# Minibinder replacements against a bacterial Bro-N domain-containing protein

The target is a bacterial Bro-N domain-containing protein, or possibly one domain of it. Its site is mostly helical, with hydrophobic side chains set among polar and charged ones.

Target sequence: MTNNIFEQIKKINEYGQEYWSARDLCKLLGYTEYGKFLPAIERAKESCKNSGQNIDDHFAGVSDMVKIGSGAERTVEDYSLSRYACYLIAQNGDPRKEEIALAQTYFVIQTRKQEVQQQL

Starting minibinder, 69 residues: MSASARRLRRLVREARRAARRAGGSVAQFNQEMFQIFKEGWALDDADFDRLEAEYNRLLAQVLERRARQ

All structures and binding effects described here come from computational prediction rather than experiment. Each design makes replacements in the parent, the best binder so far, and is compared with it.

1. Q31R is predicted to be neutral, and the parent stays. Binder Gln31, in helix 2, rests against target Pro95 and hydrogen-bonds to its backbone. Arginine does the same, so its extra length and charge appear to add nothing.

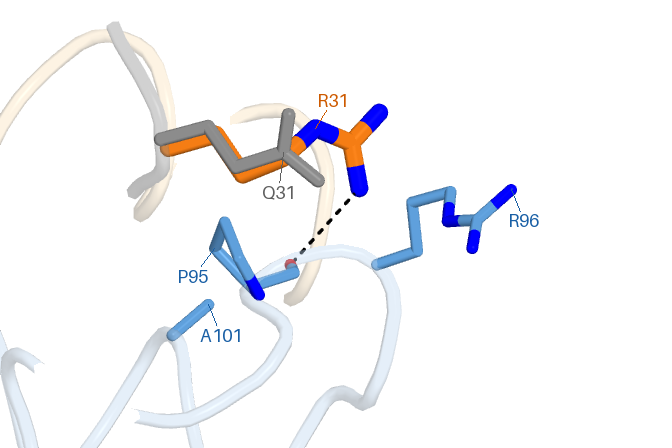
Q31R beside target Pro95, Arg96 and Ala101, with the old side chain in gray, the new one in orange and target residues in blue. Each close-up shows one of several predicted models, with close polar atoms joined by dashes; the description keeps to bonds found in a majority of the models.

2. D44W with R66I scores far below the parent and is discarded. Binder Asp44, in a loop, only grazes target Arg112, while Arg66 in helix 3 forms a salt bridge with target Glu98. The variant cannot be placed reliably on the target. Isoleucine cannot make that bridge, which is a plausible cause, but either replacement could be responsible.

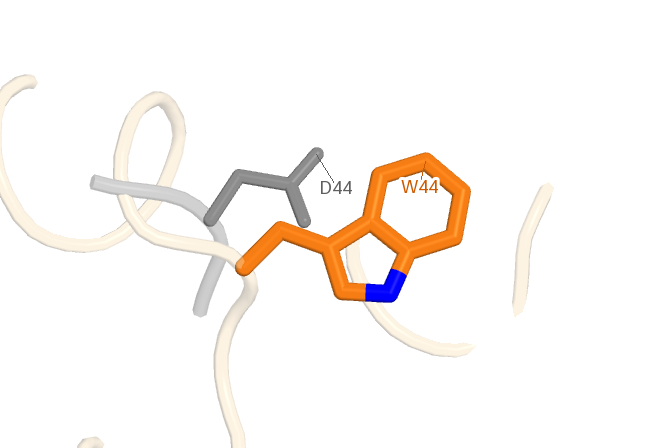
D44W, with no target residue near enough to be drawn.

3. N30H underperforms in silico and is not kept. Binder Asn30, in helix 2, contacts target Ala101 and Leu102 and hydrogen-bonds to Thr105 through both side chain and backbone. Histidine touches all three but loses the hydrogen bonds, suggesting that the small amide suits the threonine hydroxyl better.

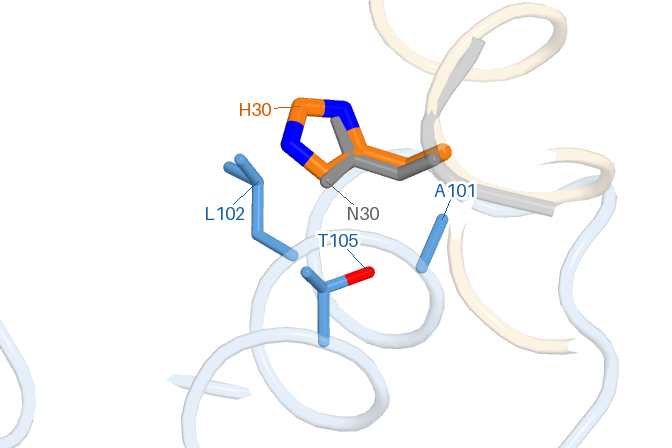
N30H with target Ala101, Leu102 and Thr105.

4. With V26F and D49E, computed binding goes down sharply, and the pair is dropped. In binder helix 2, Phe26 meets target Glu98 and Leu102 as valine did. In helix 3, Glu49 gives up the aspartate's marginal contact with target Lys113. Binder Trp41 gains a hydrogen bond to the backbone of target Val108, but binder Asn30 loses contact with target Leu102. The larger ring may crowd this patch, though its effect is not isolated.

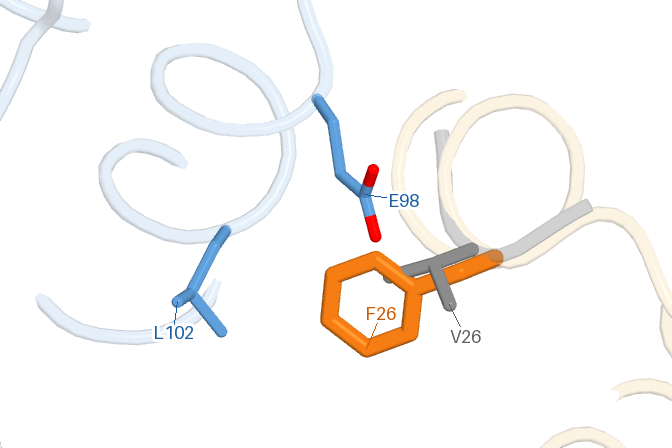
V26F with target Glu98 and Leu102.

5. F34Y scores about level with the parent, which is retained. Binder Phe34, in helix 2, lies against target Tyr87, Gln104 and Val108. Tyrosine adds a hydrogen bond to target Gln91 but loses the Tyr87 contact, and binder Phe37 comes away from target Val108. The polar gain and packing losses may cancel.

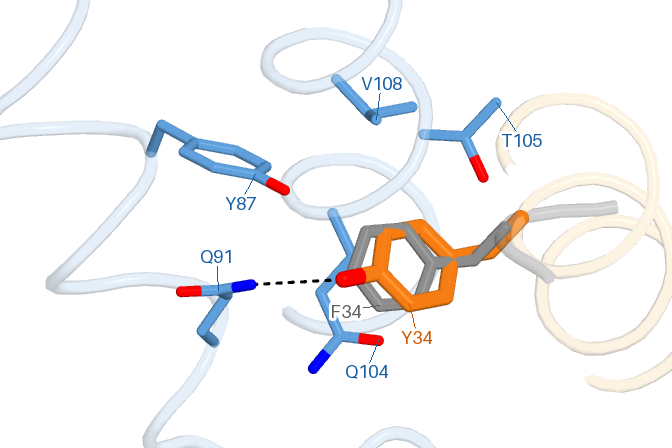
F34Y among target Tyr87, Gln91, Gln104, Thr105 and Val108.

6. L43P with Y55R is predicted to be strongly deleterious and is set aside. The backbone of binder loop residue Leu43 hydrogen-bonds to target Arg112, and Tyr55 in helix 3 covers target Thr105 and Ile109. No dependable model of the new complex emerges. Proline may distort the loop, or arginine may be a poor substitute for a ring on this partly nonpolar surface.

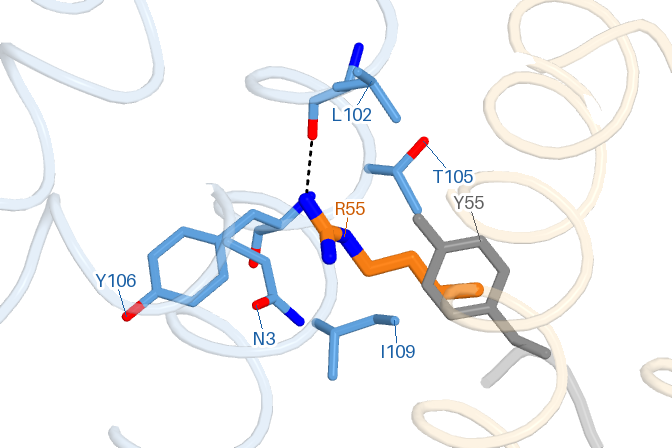
Y55R with target Leu102, Thr105, Tyr106 and Ile109.

7. E32A with F37L outperforms the parent in silico and takes its place. Both lie in binder helix 2. Position 32 has no stable target contact before or after, while Leu37 keeps the phenylalanine's contacts with target Thr105, Val108 and Ile109. Binder Trp41 now reaches target Tyr87 and hydrogen-bonds to the Val108 backbone. Binder Asn30 trades its backbone hydrogen bond to target Thr105 for packing, and binder Gln31 loses its hydrogen bond to target Pro95. The smaller leucine may let the helix settle more favorably, but helix-friendly alanine could also contribute.

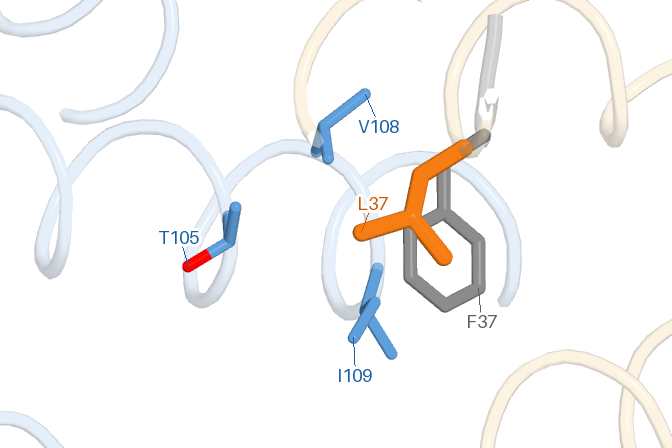
F37L with target Thr105, Val108 and Ile109.

8. Q31A is predicted to be beneficial and is carried forward. In this parent, binder Gln31 only leans on target Pro95, and alanine preserves that contact. Since arginine brought no gain earlier, a long polar side chain seems unnecessary here. Alanine may help by favoring the helix and having no flexible side chain to immobilize.

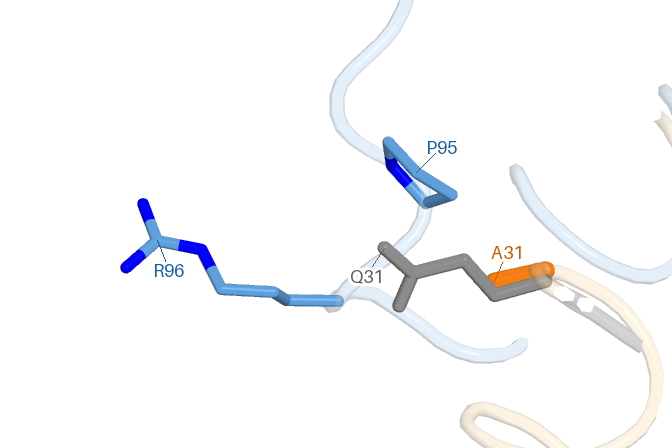
Q31A with target Pro95 and Arg96.

9. A60E leaves computed binding about the same and is not adopted. Neither alanine nor glutamate at this position in binder helix 3 makes lasting contact with the target, consistent with the lack of effect.

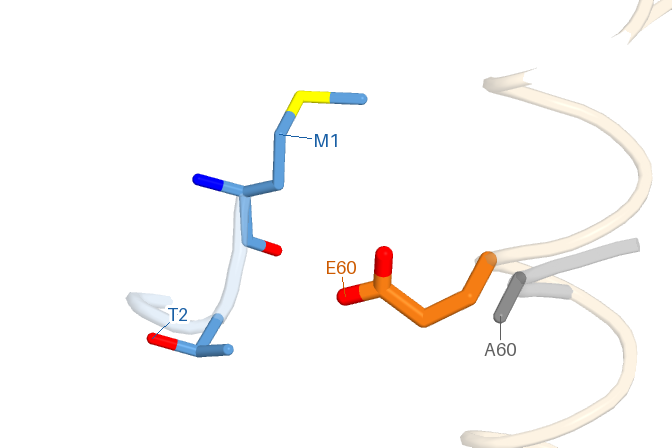
A60E with target Met1 and Thr2.

10. K38Y with L43R underperforms greatly in silico, so the parent stands. Binder Lys38, in helix 2, hydrogen-bonds to target Gln91 and lies along Val108, while the binder's Leu43 backbone engages target Arg112. The variant's placement is uncertain. A rigid ring may not fit where lysine does, or the new arginine may repel target Arg112.

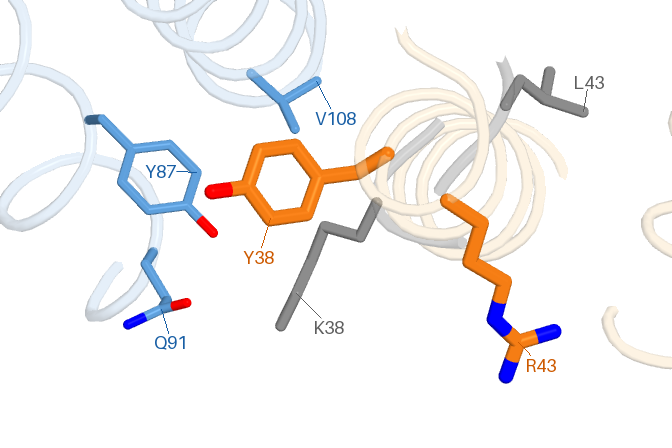
K38Y and L43R laid onto the parent's pose, with target Tyr87, Gln91 and Val108.

11. Computed binding goes far down with D44W and F48I, and neither is kept. Binder Asp44 just brushes target Arg112, whereas Phe48 in helix 3 sits against target Ile109 and Arg112. The variant yields no trustworthy binding geometry. Isoleucine may cover that surface less well than a ring. D44W also appears in design 2, which makes it suspect, but neither design tests it alone.

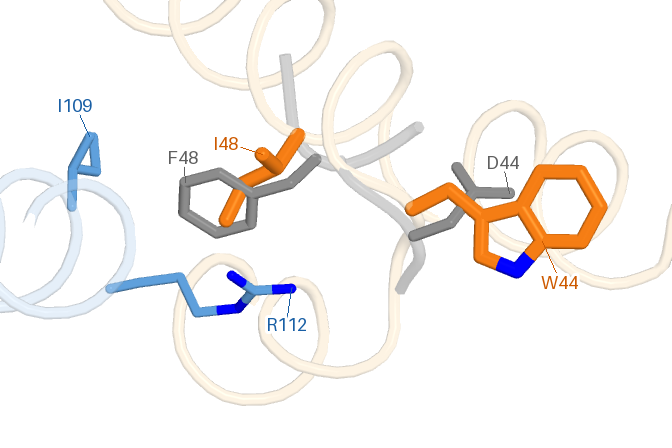
F48I and D44W with target Ile109 and Arg112.

12. G24D is predicted to be neutral, leaving the parent unchanged. This binder loop position has no persistent target contact as either glycine or aspartate, so the added charge apparently finds no partner.

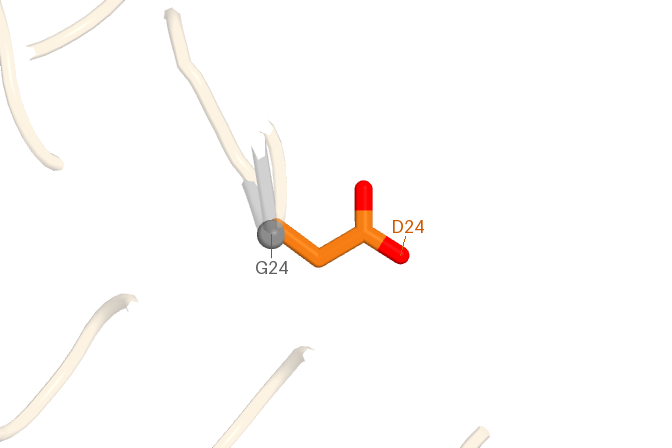
G24D, with no target residue within drawing range.

13. Q35R with L59F scores above the parent, and both are carried forward. Position 35, in binder helix 2, has no stable target contact in either form. In helix 3, Phe59 reaches target Leu102, which Leu59 did not steadily touch. Binder Lys38 also gains a hydrogen bond to target Tyr87. Added hydrophobic packing is a likely explanation, although a contribution from Q35R cannot be excluded.

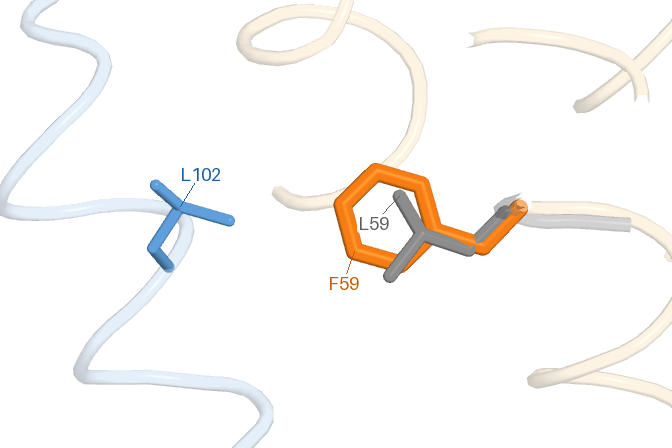
L59F with target Leu102.

14. R66S is predicted to be strongly deleterious and is rejected. Binder Arg66 pairs with target Glu98, whereas the short, uncharged serine holds no target contact. Binder Val26 also loses contact with target Leu102. The salt bridge probably anchors this end of the interface, a reading that also fits R66I in design 2.

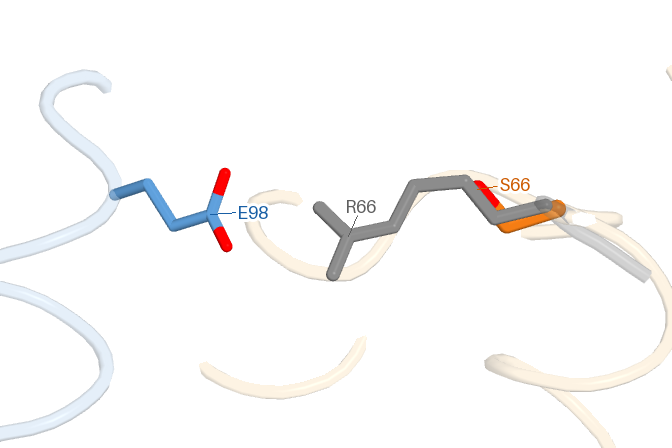
R66S with target Glu98.

15. K38V scores below the parent and is dropped. Binder Lys38 hydrogen-bonds to target Tyr87 and Gln91 while resting on Val108. Valine only skims target Tyr87 and Val108. The position appears to need both reach and a hydrogen-bond donor, and perhaps flexibility too, given the design containing K38Y.

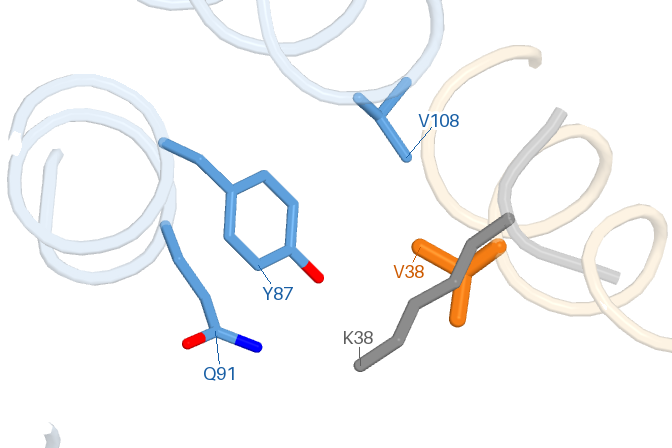
K38V with target Tyr87, Gln91 and Val108.

16. F34H with Y55M underperforms by a wide margin in silico and is not kept. Binder Phe34 nestles among target Tyr87, Gln91, Gln104 and Val108. Binder Tyr55 covers target Thr105 and Ile109 and, in this parent, hydrogen-bonds to Thr105. The new complex is too uncertain for contacts to be assigned. Histidine is smaller and more polar than phenylalanine, and methionine lacks tyrosine's ring and hydroxyl, so either could account for the decline.

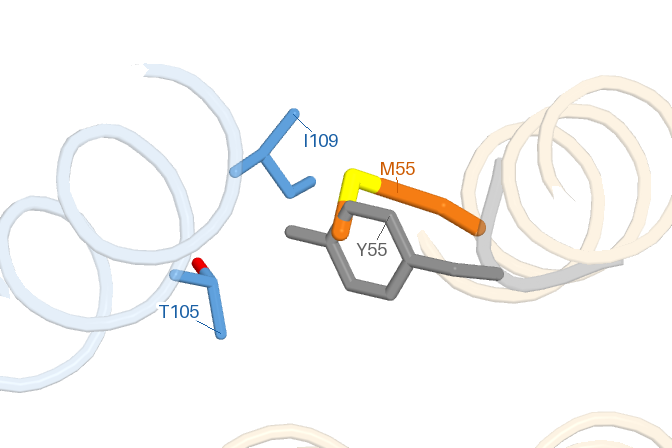
Y55M laid onto the parent's pose, with target Thr105 and Ile109.

The best overall is design 13, carrying Q31A, E32A, Q35R, F37L and L59F. It scores far above the starting binder, and its interface is predicted with confidence.

Final sequence: MSASARRLRRLVREARRAARRAGGSVAQFNAAMFRILKEGWALDDADFDRLEAEYNRLFAQVLERRARQ

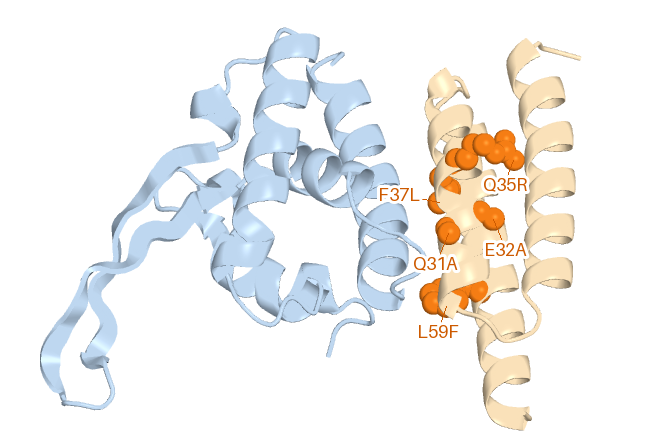
The whole final complex, with the target in pale blue, the binder in pale orange and side chains that differ from the start as orange spheres.

The predictions favor a binder that covers target Leu102, Thr105, Val108 and Ile109 with hydrophobic side chains. Binder Val26, Phe34, Leu37 and Trp41 supply these from helix 2, and Phe48, Tyr55 and Phe59 from helix 3. Fit seems to matter more than bulk: the smaller Leu37 and larger Phe59 each belong to an improved design, though each comes with a second replacement. Tyrosine is tolerated at binder position 34, and alanine is favored at 31, opposite target Pro95.

Around this core, the predictions favor matched polar partners: binder Asn30 for target Thr105, binder Lys38 for target Tyr87 and Gln91, and especially binder Arg66 for target Glu98. Binder Asp45 and Glu52 form modelled salt bridges with target Arg112 and Lys113, respectively, but are not tested by replacement.

The clearest replacements to avoid are N30H, K38V and R66S, each of which removes polar contacts and lowers computed binding on its own. Paired replacements also counsel against added bulk at binder positions 26, 38 or 44, proline or arginine at 43, histidine at 34, and loss of the rings at 48 or 55, although their individual effects remain unresolved.